# Changing a minibinder against YrdN, side chain by side chain

The surface we followed lay on YrdN, a putative bacterial tautomerase. It took in a loop of alternating arginines and prolines, an exposed histidine, charged residues on nearby helices, and the end of the chain. An 85-residue helical minibinder covered it.

Target sequence: MPLLRFDLVEGRSDESLAALLDAAHAAMLDAFHVPADDRYQIVNEHPASRMVIKDTGLGIARTANVVVVQVTTRPRPQAQKVDFYARLARYLHERCGVDPADLMVSCVENTDEDWSFGHGRAQFLTGEL

Starting binder: GLSVDEVIALYRRAFNGDFASWARFLFSLSDDEAEEYARLLQERLRRGEVPAEDRNYAHDARDIFLAVAAKSDEKKEDFARVYGV

The two are predicted to dock like this:
Amino acid sequence: MPLLRFDLVEGRSDESLAALLDAAHAAMLDAFHVPADDRYQIVNEHPASRMVIKDTGLGIARTANVVVVQVTTRPRPQAQKVDFYARLARYLHERCGVDPADLMVSCVENTDEDWSFGHGRAQFLTGEL
Amino acid sequence: GLSVDEVIALYRRAFNGDFASWARFLFSLSDDEAEEYARLLQERLRRGEVPAEDRNYAHDARDIFLAVAAKSDEKKEDFARVYGV
């Protein structure tokens, strides 16, 4: 069920975006071990002047190919989150040509009560999930 | 074999850093056994029989068992590498 939001600089082709979303989904499945059909991805594209992505002093050089990923998910073990960061960087590099220096990821954890998949129901609380 | 309650407790320990016992347990299971544990966990969740503090562990364990049942060797090797076994 993890929800992935991508913030990108505009300019990628539809084919490049599809490849990026597919690679990110594979990395998420391999790290978090959720069912293959748990796919929730939203792409937001911005003019370059609207994405100010620094490096917190780490010496990481960003380009116009910067990819920011926010993951909203129920709690995951530290090991799974660390594995996800490494896999996402690797899969985006190998399959999409995204330099690992251009990938930034942040996880936001929530709980059962914070999800409604439709019909105004909290499916983790109703026992449907 | 472990009971469903013992499985949830074992995964809770893995979640909190004790990965070795969880990985050994996963390696011991056939695909059919993993599928059966996923079914048992899902039924407990549907009945509201998992305490609130354990629901996240039950959901994670169910999903892991489904993944193992579907792609057994690949997923078991992944778990060994990620969890340091």

Every structure and binding outcome here was computed, and nothing was measured.

At the start, the binder's F15, N56 and D60 met the target loop running from R74 to P77. The binder's I64, A67 and F79 gathered around target H33, while its K75 and D78 formed salt bridges with target D30 and R87. Each design was built from, and compared with, the best so far, which we called the parent sequence.

## D60Q

In simulations of the complex, the D60Q variant bound far more favorably than the starting binder. The aspartate, on helix 4, had formed salt bridges with target R74 and R76. Glutamine instead lay against R76 and hydrogen-bonded to the backbone of target P75, while binder Y11 and F19 settled onto target P77.

Why would giving up salt bridges help? An amide can donate a hydrogen bond to a backbone carbonyl, as a carboxylate cannot, and that probably suited this loop better. The change was carried forward.

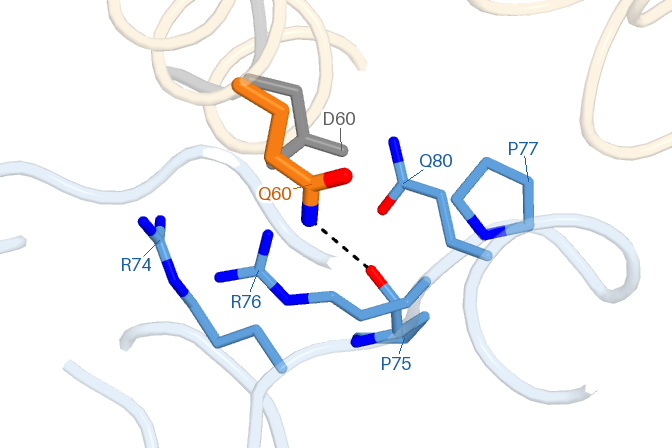
D60Q, with the old side chain in gray, the new one in orange, and target residues including R74, P75 and R76 in blue. Each close-up shows one of several predicted models, with close polar atoms joined by dashes; a bond that most other predictions lack is treated as absent in the text.

## F19W + H59R + V82I

Together, F19W + H59R + V82I were predicted to hurt binding badly. In the parent sequence, F19 had touched target P77, A79 and Q80, H59 had nestled among target R74, F124 and L129, and V82 had met target D83. The variant could not be placed reliably. Arginine beside target R74 may have been repelled, but that change was not tested alone.

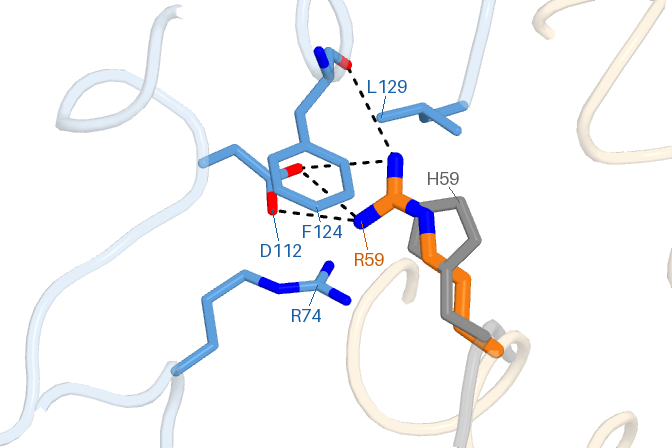
H59R beside target R74, F124 and L129.

## F79Y

Checked in silico, F79Y looked like a wash. The ring, on helix 5, stayed against target H33, and the tyrosine added hydrogen bonds to target D30. Exposed hydrogen bonds compete with water, which might explain why they bought nothing. The parent sequence kept F79.

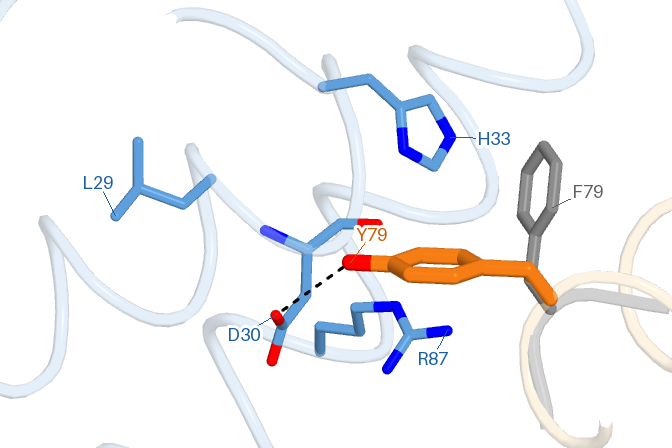
F79Y near target D30 and H33.

## F15S + Q60F + K71Q

The computed effect of F15S + Q60F + K71Q was a large reduction in binding, and no trustworthy arrangement of the complex emerged. Serine removed the ring that had covered target P75, R76 and P77, and phenylalanine at 60 could not supply the hydrogen bond to P75. These seemed likelier causes than losing K71, a binder loop residue that had only grazed the target.

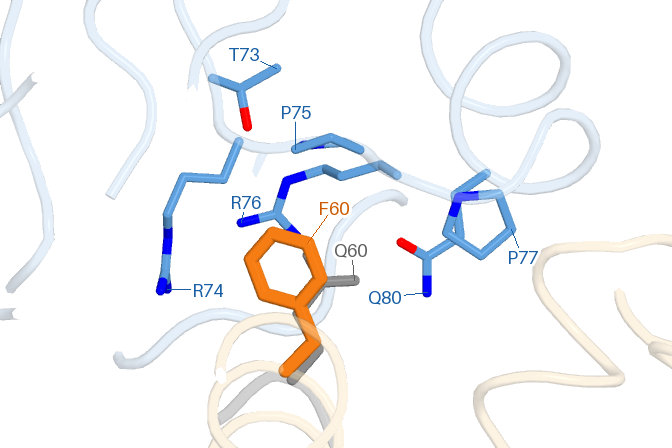
Q60F beside target R74, P75, R76 and P77.

## R46T + N56D + Q60D

Next modeled was R46T + N56D + Q60D, which appeared to impair binding severely and left the binder's placement uncertain. R46 had hardly reached target G127, but N56 and Q60 had both hydrogen-bonded to the backbone of target P75. As the first design suggested, acids seemed poor substitutes for those donors, even with arginines nearby.

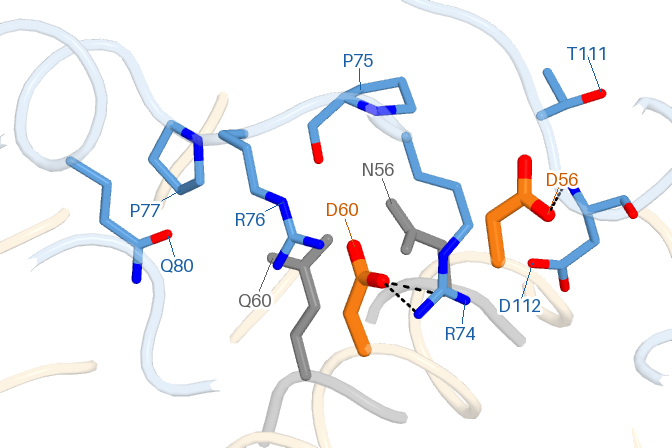
Q60D and N56D near target R74, P75 and R76.

## I64T + D78Y + F79T

Assessed by computation, I64T + D78Y + F79T greatly underperformed the parent sequence. The threonines gave up most of the packing that I64 and F79 had provided around target H33. Position 78 lost its salt bridge to target R87, and its tyrosine lay against target D30 and H33 instead. Contacts with target P77, Q80 and D83 also fell away, suggesting that the binder had shifted.

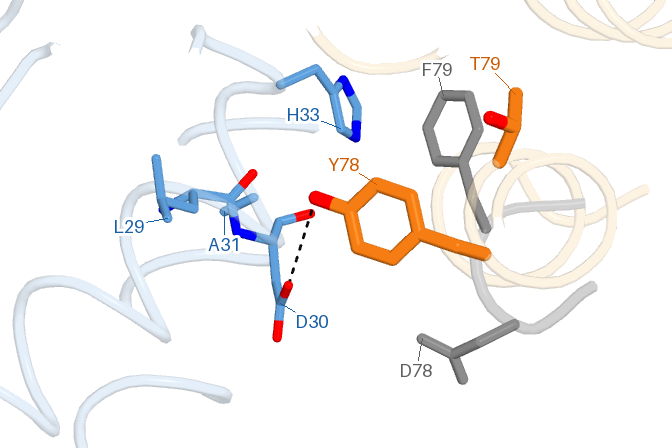
D78Y and F79T near target D30 and H33, with the old binder laid onto the new pose.

## I64S

In simulations, the I64S variant bound about as favorably as the parent sequence, and it was not kept. Serine scarcely reached target H33, where isoleucine had packed, and binder V82 lost touch with target D83. Apparently this spot on helix 4 did not need a large hydrophobic side chain.

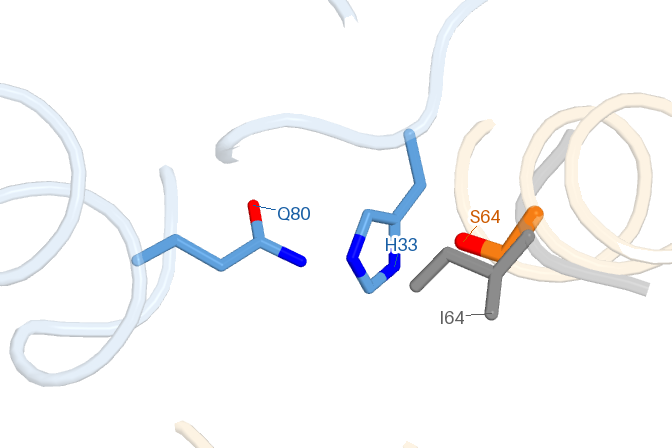
I64S with target H33 and Q80.

## R46H + N56W + I64L

The changes R46H + N56W + I64L were predicted to hurt binding greatly, and gave no dependable model of the complex. Position 46 was peripheral and position 64 had just tolerated serine. Suspicion therefore fell, without proof, on the bulky tryptophan, which replaced a small amide fitted against target R74 and P75.

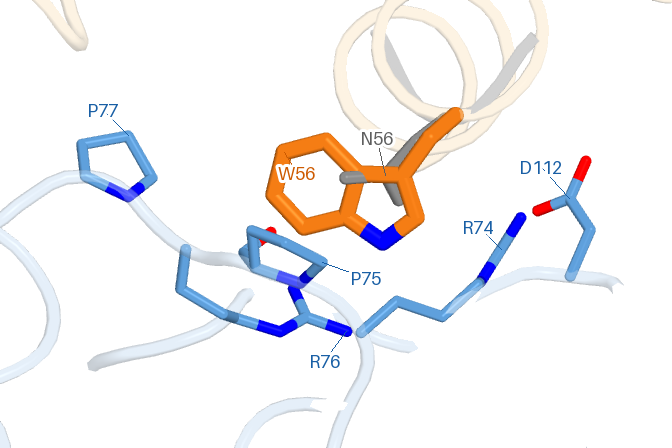
N56W near target R74, P75 and D112, with the variant laid onto the earlier design's pose.

## F15Q + F19M + K71Y

In silico, F15Q + F19M + K71Y looked like a downgrade. Glutamine at 15 stayed against target R76 and P77 and hydrogen-bonded to the P75 backbone. Methionine at 19 kept target P77 and A79 but lost Q80, and tyrosine at 71 gained a hydrogen bond to target H33. Perhaps the new polar contacts could not repay the lost aromatic packing.

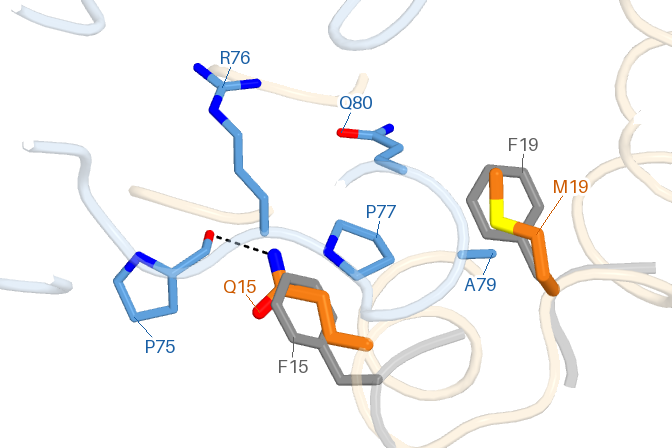
F15Q and F19M beside target P75, R76, P77 and A79.

## F19M + F79Y + Y83H

Judged against the parent sequence, the predicted effect of F19M + F79Y + Y83H was a large improvement. Yet M19, on helix 2, made no lasting target contact, and H83 only brushed target A79 and Q80, losing the tyrosine's hydrogen bond to target D83. Binder Y79 stayed on target H33, now joined by binder V68.

These contacts did not explain the gain, and F79Y alone had been neutral. All three changes were carried forward.

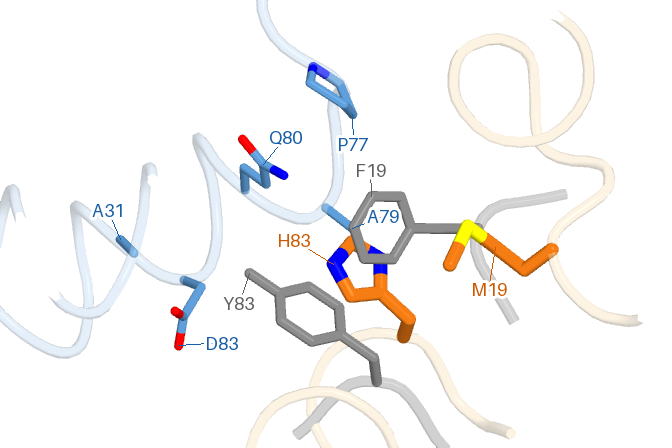
Y83H and F19M near target P77, A79, Q80 and D83.

## F15M + R47N + I64S

When modeled, F15M + R47N + I64S appeared to impair binding. Methionine touched the same target loop residues as F15 had, and position 47 stayed out of contact. Serine at 64 drew back from target H33, as did binder V68. Since I64S had been neutral in an earlier background, trading a flat ring for a flexible chain at 15 was a plausible cause.

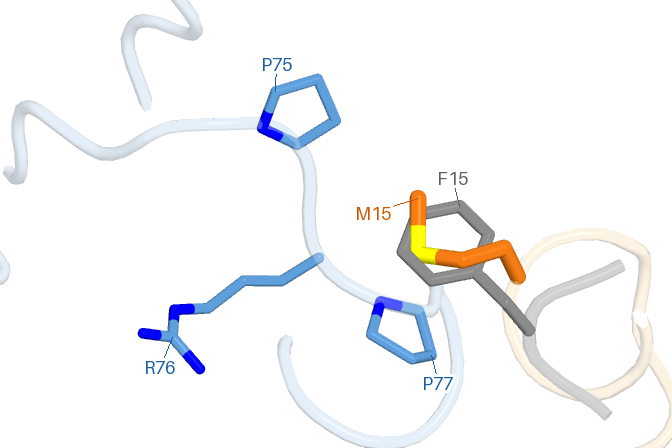
F15M against target P75, R76 and P77.

## F15L

With F15L alone, the binder fell far short of the parent sequence in the predictions. Leucine reached target R76 and P77 but no longer P75, and binder R55 lost a salt bridge to target D112. Here we had direct evidence about this helix 1 position. Aromatic rings stack well on prolines, and a branched aliphatic side chain probably could not reproduce that fit.

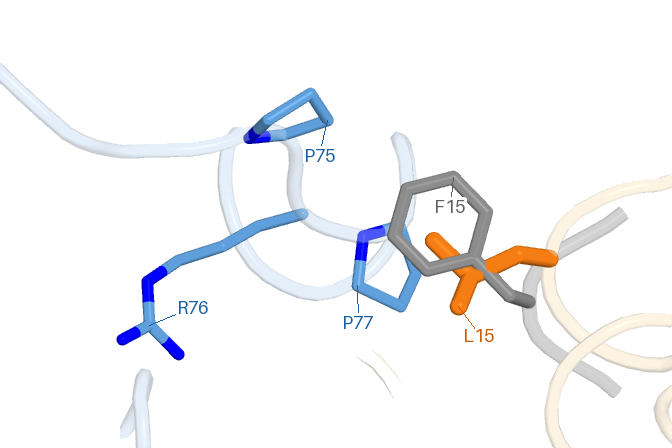
F15L against target P75, R76 and P77.

## N56S + I64V + D78F

In simulations, the N56S + I64V + D78F variant bound far less favorably, with no convincing docked arrangement. Serine may have been too short to reach the target P75 backbone, and phenylalanine could not replace the salt bridge to target R87. Either seemed more costly than trimming position 64, though the design did not separate them.

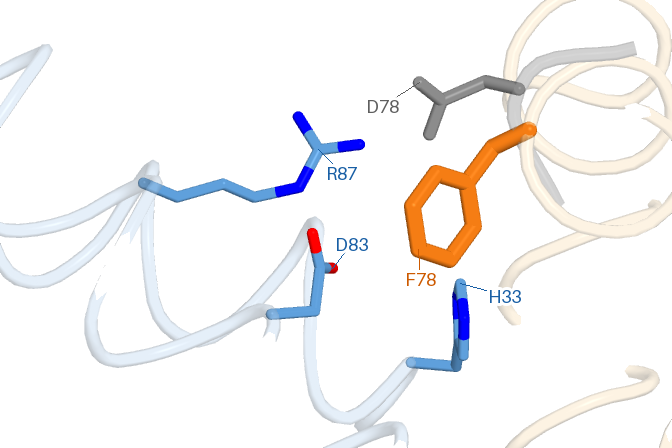
D78F near target H33, D83 and R87.

## F15D + R46M + I64Y

The combination F15D + R46M + I64Y was predicted to hurt binding heavily, and again the binder's position was unresolved. Aspartate put a charge where a ring had covered the target's prolines, and tyrosine may have crowded target H33. The outlying position 46 probably mattered less.

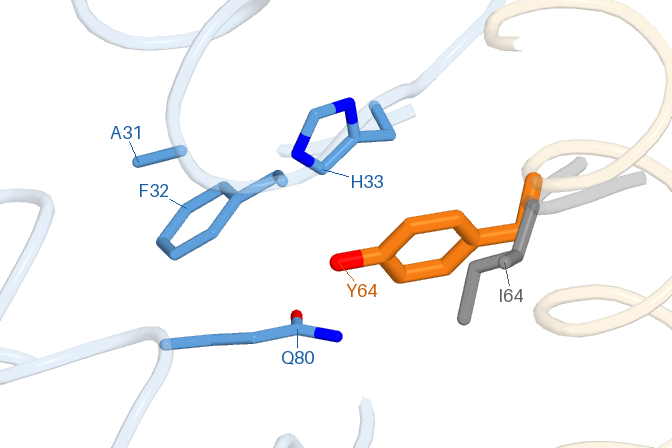
I64Y beside target F32, H33 and Q80.

## I64N + V82T + H83Y

Checked in silico, I64N + V82T + H83Y looked like an upgrade. Asparagine at 64 only skimmed target F32, H33 and Q80. Threonine at 82 exchanged packing against target D83 for a hydrogen bond to target R87, and the restored Y83 rested on target A79. Binder A14 and M19 also met target P77, and binder Y11 hydrogen-bonded to target Q80.

A hydroxyl at 82 plausibly suited its charged neighbors, although no single change could claim the credit. All three entered the parent sequence.

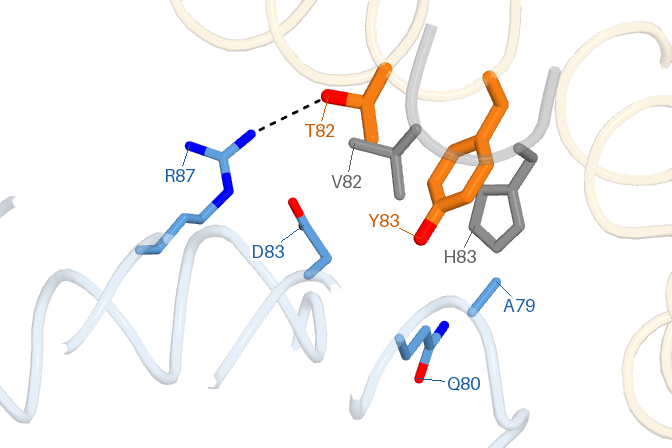
V82T and H83Y near target A79, Q80, D83 and R87.

## A14E + R55W + R62A

The computed effect of A14E + R55W + R62A was a reduction in binding. Glutamate lost alanine's contact with target P77, tryptophan gave up the salt bridge to target D112 for glancing contacts, and alanine at 62 no longer reached target L129. Any of these losses could have contributed.

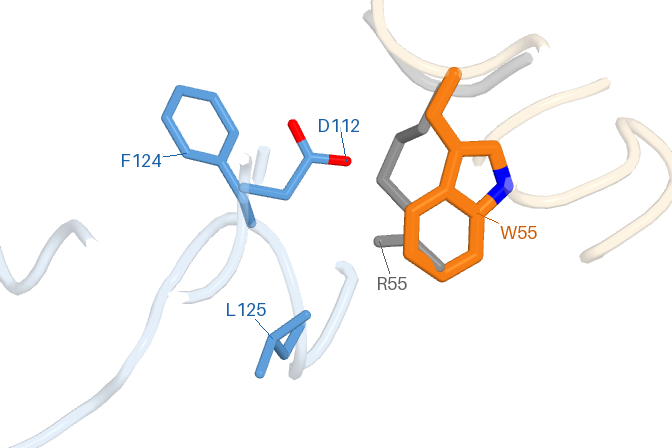
R55W near target D112, F124 and L125.

## Y79Q

Modeled alone, Y79Q appeared to impair binding sharply. Glutamine still touched target H33 and added hydrogen bonds to it and to target D30, while binder N64 gained others to the target backbone. However, binder Y11 lost its hydrogen bond to target Q80, and binder R55 and K71 lost packing. An aromatic ring against the histidine seemed worth more than the added polar contacts.

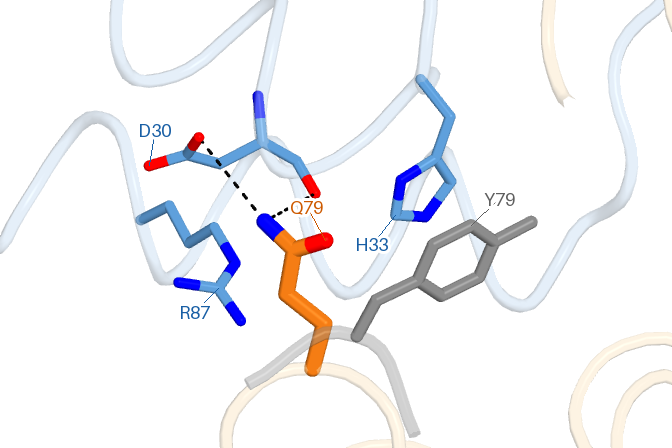
Y79Q beside target D30, H33 and R87.

## The best design

The best design was the one produced by I64N + V82T + H83Y. It differed from the start by F19M + D60Q + I64N + F79Y + V82T and was predicted to bind far better, with a confidently modeled interface.

Final binder: GLSVDEVIALYRRAFNGDMASWARFLFSLSDDEAEEYARLLQERLRRGEVPAEDRNYAHQARDNFLAVAAKSDEKKEDYARTYGV

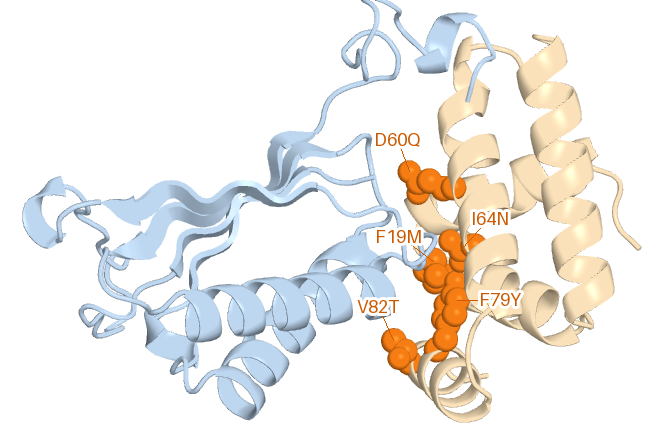
The final complex, with the target in pale blue, the binder in pale orange, and side chains that differ from the start as orange spheres.

## What the predictions favored

On the target's R74 to P77 loop, the predictions favored phenylalanine at binder position 15 and neutral amides at 56 and 60, both hydrogen-bonded to the target P75 backbone. Against target H33, they favored an aromatic ring at binder position 79, either phenylalanine or tyrosine.

Around those anchors, the best design paired binder R55, K75 and D78 with target D112, D30 and R87, respectively. It also set binder H59 among target R74, F124 and L129, and binder T82 beside target R87, though none of these supporting positions was tested alone. Binder position 64 accepted small polar residues, and 19 accepted methionine.

The clearest things to avoid were aspartate at 60, leucine at 15 and glutamine at 79. Designs that replaced N56, H59 or D78 also fared poorly, always alongside other changes. On this surface, the predictions favored keeping the two anchoring rings and satisfying the loop's backbone over simply matching charges or adding hydrogen bonds.